# Shaping a nanobody against a cyanobacterial aspartate kinase

The target was an aspartate kinase from an unclassified member of the Cyanobacteriota, possibly just one domain of it. The binder was a 118-residue nanobody, numbered sequentially here and not by an antibody scheme.

Target sequence: MSLIIQKYDQAYLESVEKIRTVASHICQTVKAGNSVVVVAPVMAEMTARWIGFADEISTNSYLRERNMIIAAGEQVAIALLSMALQELGQPAISLTNYQIGIITEAEYMDPLSLNIQTERIERYLNEEKVVVLTDFHNLTTTENIEIWPLEQGVIDASTDAFIIALSAKLQANHCEIYTDKCGLFTAYPQILPNIRL

Starting binder: QVQLQESGGGLVQAGGSLRLSCAASGSTLKYYTMGWYRQAPGKEREFVAAITWNGKTNYADSVKGRFTISRDNAKNTVYLQMNSLKPEDTAVYYCAVRHIFRPYNPYWGQGTQVTVSS

The site included a helical stretch of the target from A44 to D55, the nearby L63 and I70, and loops bearing D135 and W148. All three binder CDRs and part of the framework faced it. No binder was made or tested, so all structures and binding effects are predictions. Each candidate was built on and compared with the template, the best design up to that point.

## 1. Candidate N105Y

Binder N105, in CDR3, only grazed target V154, I155 and D156. Compared with the template, N105Y showed essentially no change in predicted affinity and was not kept. The tyrosine lay against target D156, but binder Y104 lost its hydrogen bond to target N67, perhaps offsetting the gain.

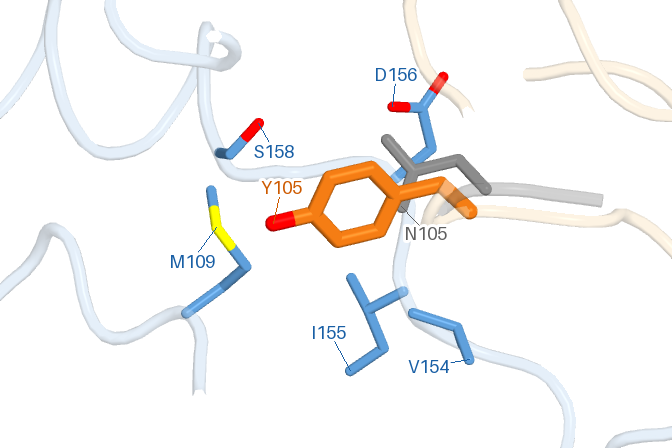
N105Y near target V154, I155 and D156, with the old side chain gray, the new one orange and target residues blue. Each close-up shows one of several predicted models, with close polar atoms joined by dashes; the text follows the consensus of the predictions, so the two can differ.

## 2. Candidate N105F

The same lightly engaged asparagine became phenylalanine. The modelled hold was neither tighter nor looser, and N105 stayed. This ring also rested on target D156, suggesting that aromatic bulk had little to gain beside a carboxylate.

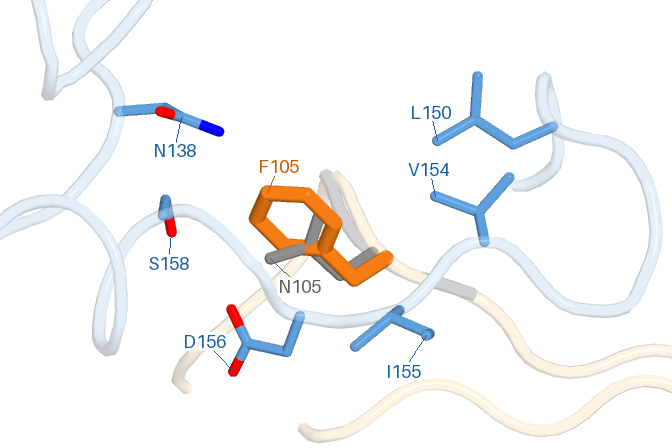
N105F with target V154, I155 and D156.

## 3. Candidate I100Q

Binder I100, in CDR3, nestled against target A48 and I51. I100Q produced a large loss in predicted binding and was discarded. No reliable pose emerged, probably because a polar amide suited this hydrophobic helix face poorly.

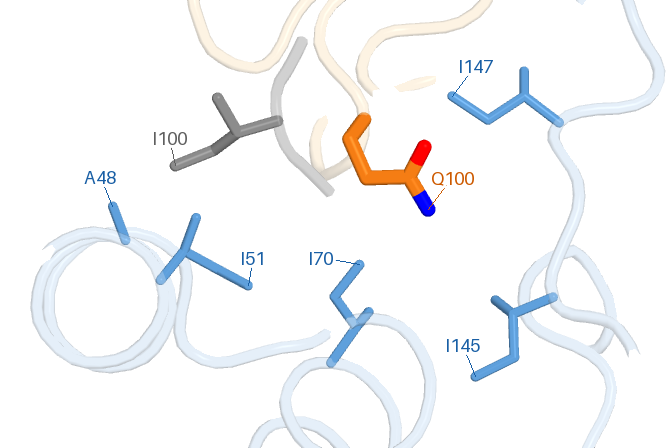
I100Q with target A48, I51 and I70.

## 4. Candidate Y31F

Binder Y31, in CDR1, covered target A44, E45 and A48. With Y31F, predicted binding held steady, and the template stood. Phenylalanine covered the same residues, although binder T33 lost contact with target W148. The hydroxyl appeared dispensable.

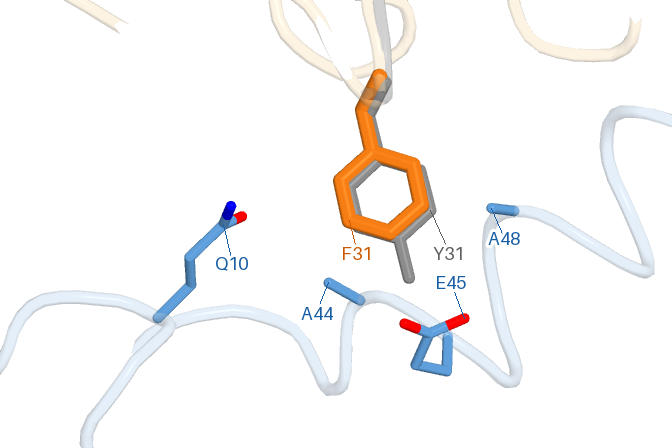
Y31F with target A44, E45 and A48.

## 5. Candidate N105E

Glutamate replaced binder N105 at the edge of target V154, I155 and D156. The binder carrying N105E showed about the template's predicted affinity and was not adopted. E105 hydrogen-bonded to the backbone of target S158, and binder N58 to target T59. Position 105 seemed tolerant, perhaps because it was partly exposed to water.

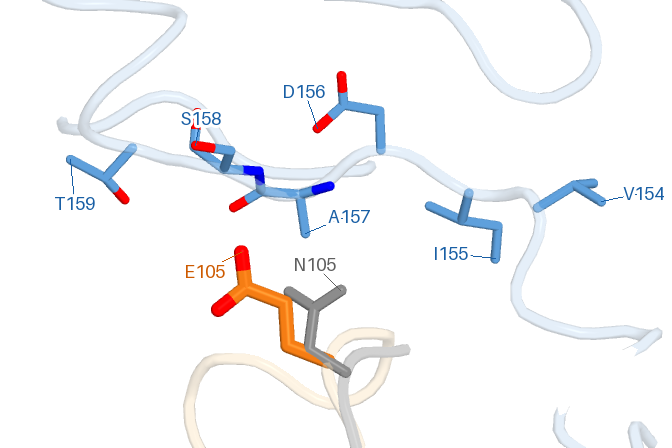
N105E with target D156 and S158.

## 6. Candidate T33R

Binder T33, in CDR1, leaned on target W148. T33R left the computed hold much as it was, so threonine remained. Arginine gave up the tryptophan for a hydrogen bond to the backbone of target T59, apparently an even trade.

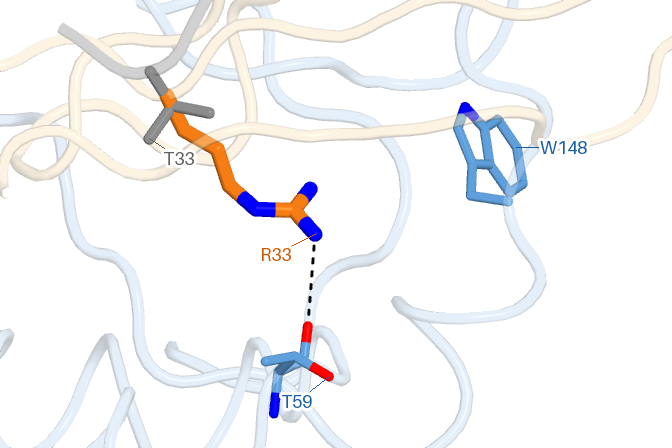
T33R with target T59 and W148.

## 7. Candidate A50Y

Binder A50, in CDR2, had no lasting contact with the target. A50Y produced a gain in predicted binding, and this candidate became the template. The tyrosine hydrogen-bonded to the backbone of target T59. It probably spanned a gap that alanine left open, adding a contact without surrendering one.

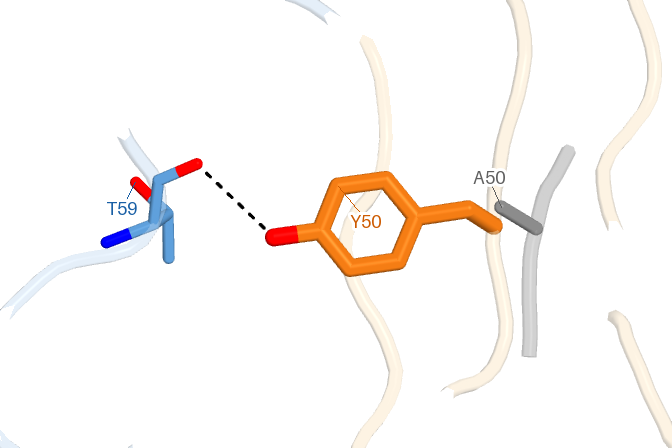
A50Y with target T59.

## 8. Candidate A96L

Binder A96, at the base of CDR3, touched target W148. Under A96L, predicted binding stayed level, and alanine was retained. Leucine found no consistent partner, and binder W108 lost contact with target L150. The extra bulk apparently added no useful packing.

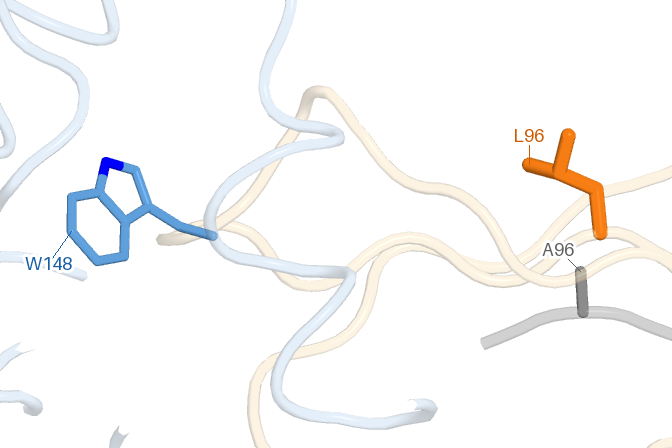
A96L with target W148.

## 9. Candidate W53H

In the template, binder W53 of CDR2 lay against target A48 and R49. The binder carrying W53H showed higher predicted affinity and became the new template. Histidine contacted target A48 and I51 and hydrogen-bonded to the A48 backbone, while binder R98 gained a hydrogen bond to the backbone of target I147. The smaller ring may have fitted the helix more closely.

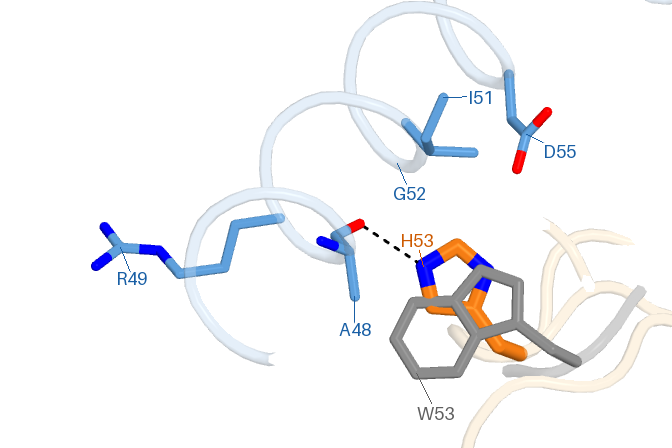
W53H with target A48, R49 and I51.

## 10. Candidate Y31L

Leucine replaced the binder's Y31 ring over target A44, E45 and A48. The modelled hold became looser, and Y31L was dropped. Leucine merely brushed target Q10, A44 and A48, although binder F101 gained contact with target I70 and a backbone hydrogen bond to target H137. Since phenylalanine had been tolerated, a broad, flat ring seemed to matter more than hydrophobicity alone.

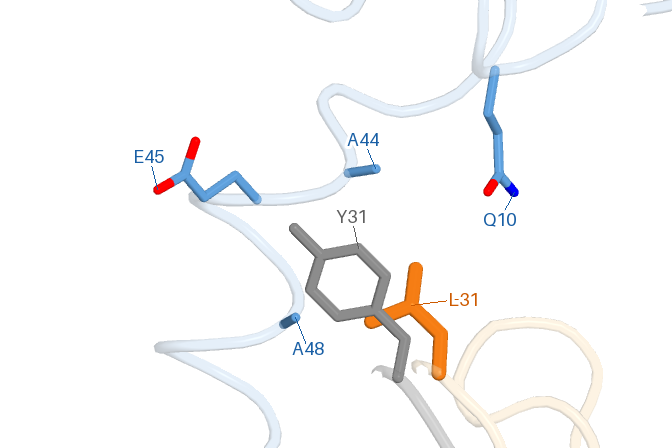
Y31L with target Q10, A44, E45 and A48.

## 11. Candidate H53I

Binder H53 touched target A48 and I51 and hydrogen-bonded to the A48 backbone. H53I produced a steep loss in predicted binding, so histidine stayed. Isoleucine kept only the packing against target A48. Taken with tryptophan, this suggested that the position suited a flat ring, preferably a small one able to bond to the helix backbone.

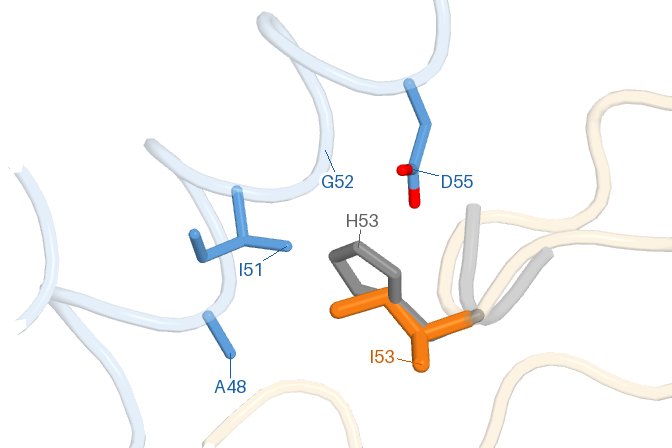
H53I with target A48 and I51.

## 12. Candidate Y31N

Binder Y31, still spread across target A44, E45 and A48, became asparagine. Predicted binding deteriorated sharply, and the candidate was set aside. It had no dependable pose. Small and polar, asparagine presumably replaced even less of the ring's surface than leucine had.

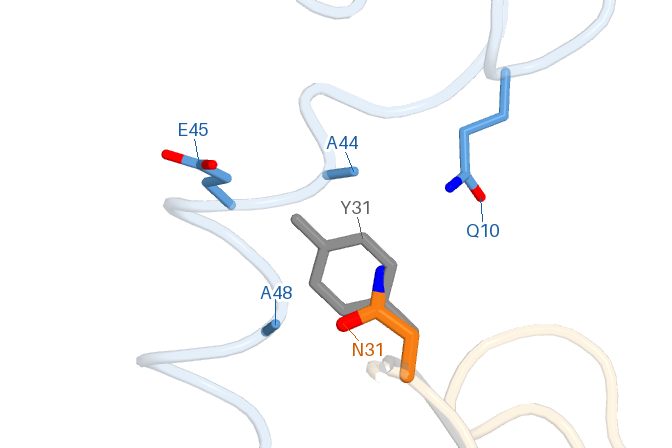
Y31N laid onto the template's pose, with target A44, E45 and A48.

## 13. Candidate R98G

Binder R98, in CDR3, ran along target I147 and W148 and hydrogen-bonded to the I147 backbone. The binder carrying R98G showed far lower predicted affinity and was not kept. It could not be placed on the target with confidence. Glycine removed the side chain behind those contacts and may also have made CDR3 more flexible.

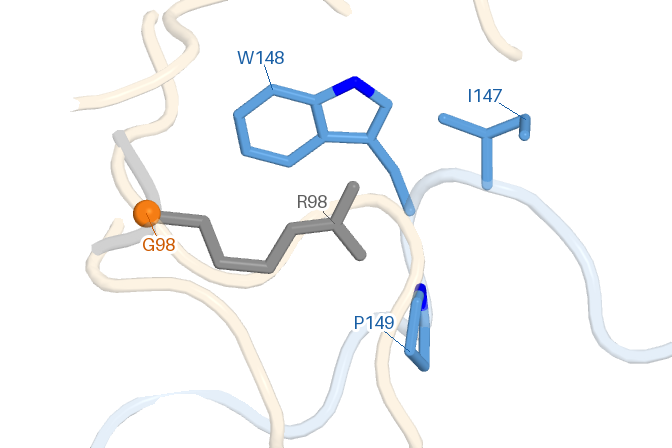
R98G laid onto the template's pose, with target I147 and W148.

## 14. Candidate N58R

Binder N58, in CDR2, made only glancing contact with target T59. N58R left the computed hold about the same, and the template stood. Arginine formed a hydrogen bond to target T59 and a salt bridge with target E146. Elsewhere, binder F101 exchanged target Q10 for I51, and binder T52 lost target D55. That loss, or competition from water, may have cancelled the new bonds.

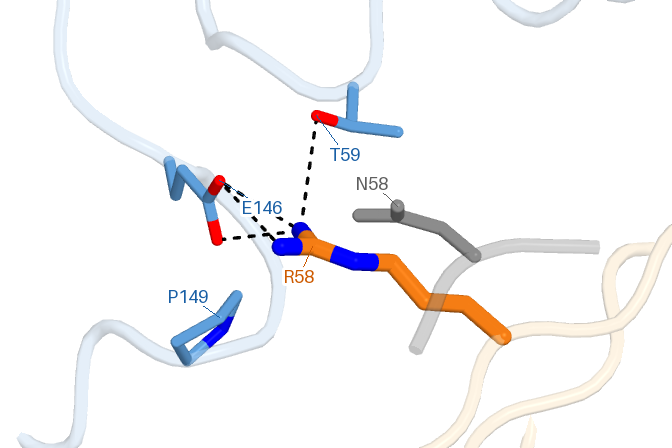
N58R with target T59 and E146.

## 15. Candidate H99Y with P106N

In CDR3, binder H99 skimmed target Q10, and binder P106 skimmed target E151 and G153. Together, H99Y and P106N produced a large loss in predicted binding and were discarded. No credible pose was found. The faint original contacts did not explain this, and neither mutation could be blamed individually.

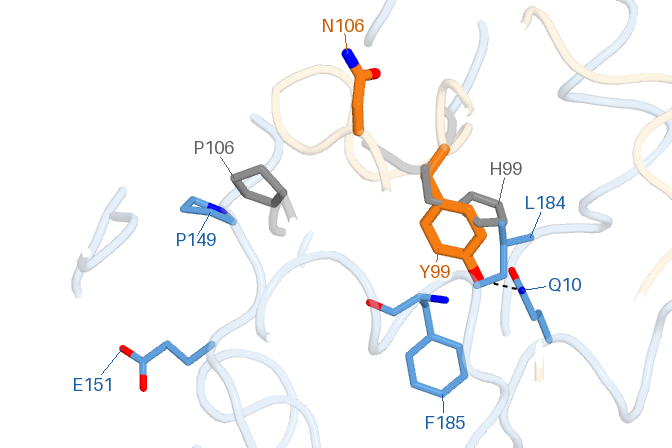
H99Y and P106N with target Q10, P149 and E151.

## 16. Candidate P106M

Binder P106, lightly touching target E151 and G153, was changed on its own. With P106M, predicted binding was largely unchanged, and the mutation was not carried forward. Methionine made no persistent contact, while binder R102 gained a hydrogen bond to target T159. Proline's rigidity therefore seemed unnecessary.

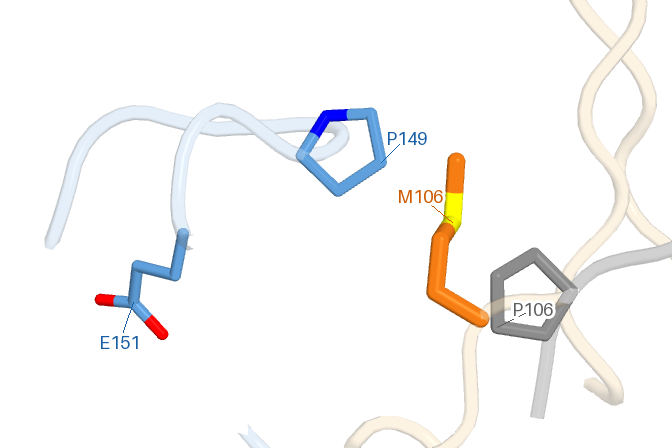
P106M with target P149 and E151.

## 17. Candidate H99N with P106V

This pair replaced binder H99, at the fringe of target Q10, and binder P106, at the fringe of target E151 and G153. The candidate showed a gain in predicted affinity and became the template. N99 had no stable partner, but V106 settled against target L150. Binder F101 also gained target I51, and binder P103 gained target I70. Better hydrophobic packing along CDR3 was a plausible cause, though neither mutation was tried alone.

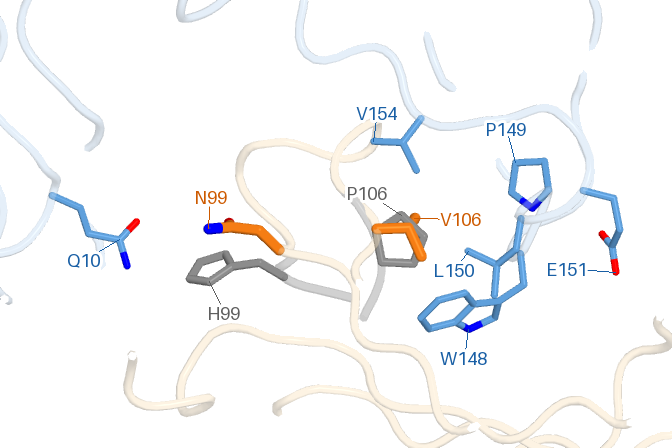
H99N and P106V with target Q10, L150 and E151.

## 18. Candidate G26W with R98V

Binder G26, in CDR1, scarcely reached target K181, whereas binder R98 contacted target I147 and W148 and bonded to the I147 backbone. With G26W and R98V, the modelled hold was far looser, and the template was retained. No trustworthy pose emerged. Given R98G, losing the arginine was a likely cause, but the tryptophan may also have contributed.

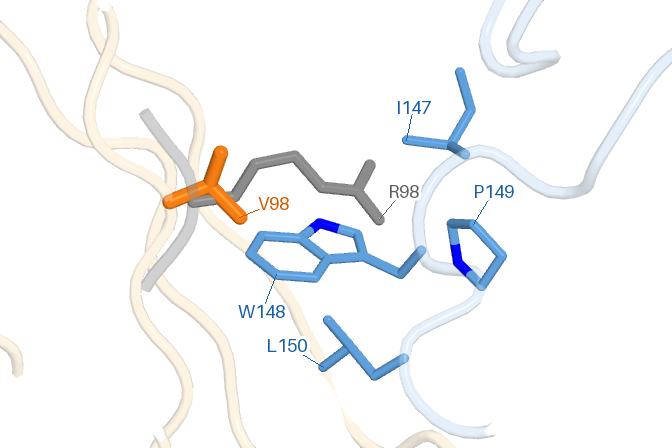
R98V laid onto the template's pose, with target I147 and W148.

## The resulting design

The best design was candidate 17, which carried A50Y, W53H, H99N and P106V. Its predicted binding was far better than that of the starting binder, and its interface was modelled with moderate confidence.

Final binder: QVQLQESGGGLVQAGGSLRLSCAASGSTLKYYTMGWYRQAPGKEREFVAYITHNGKTNYADSVKGRFTISRDNAKNTVYLQMNSLKPEDTAVYYCAVRNIFRPYNVYWGQGTQVTVSS

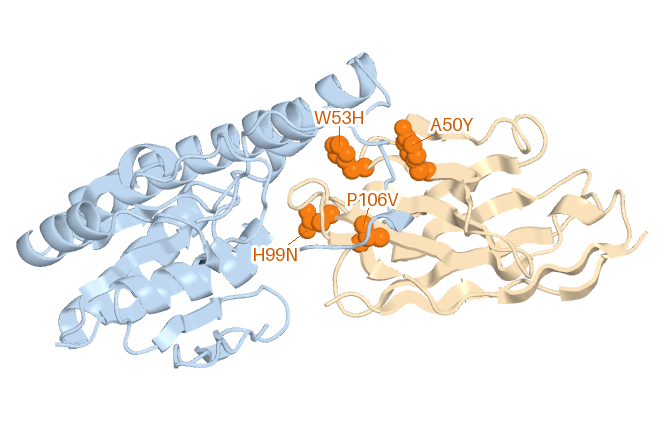
The final complex, with the target pale blue, the binder pale orange and side chains that differ from the start shown as orange spheres.

## What the predictions favored

On the target helix around A44, A48 and I51, the predictions favored an aromatic ring at binder position 31, histidine at 53 and hydrophobic isoleucine at 100. Binder F101, never varied, covered the same face.

Around target I147 and W148, they favored the long, hydrogen-bonding arginine at binder position 98 and tyrosine at 50. In the final model, Y50 lay against both residues and no longer showed its bond to target T59. Framework Y37 also held target W148, while binder V106, favored together with N99, joined Y37 and W108 at target L150. Binder K30 and R102 made salt bridges with target E45 and D135, but their value was untested.

The predictions argued against polar amides at binder positions 31 and 100, branched aliphatic side chains at 31 and 53, removing R98, and pairing Y99 with N106. Larger or charged replacements at 33, 58, 96 and 105 brought no net predicted benefit, even when they formed new bonds.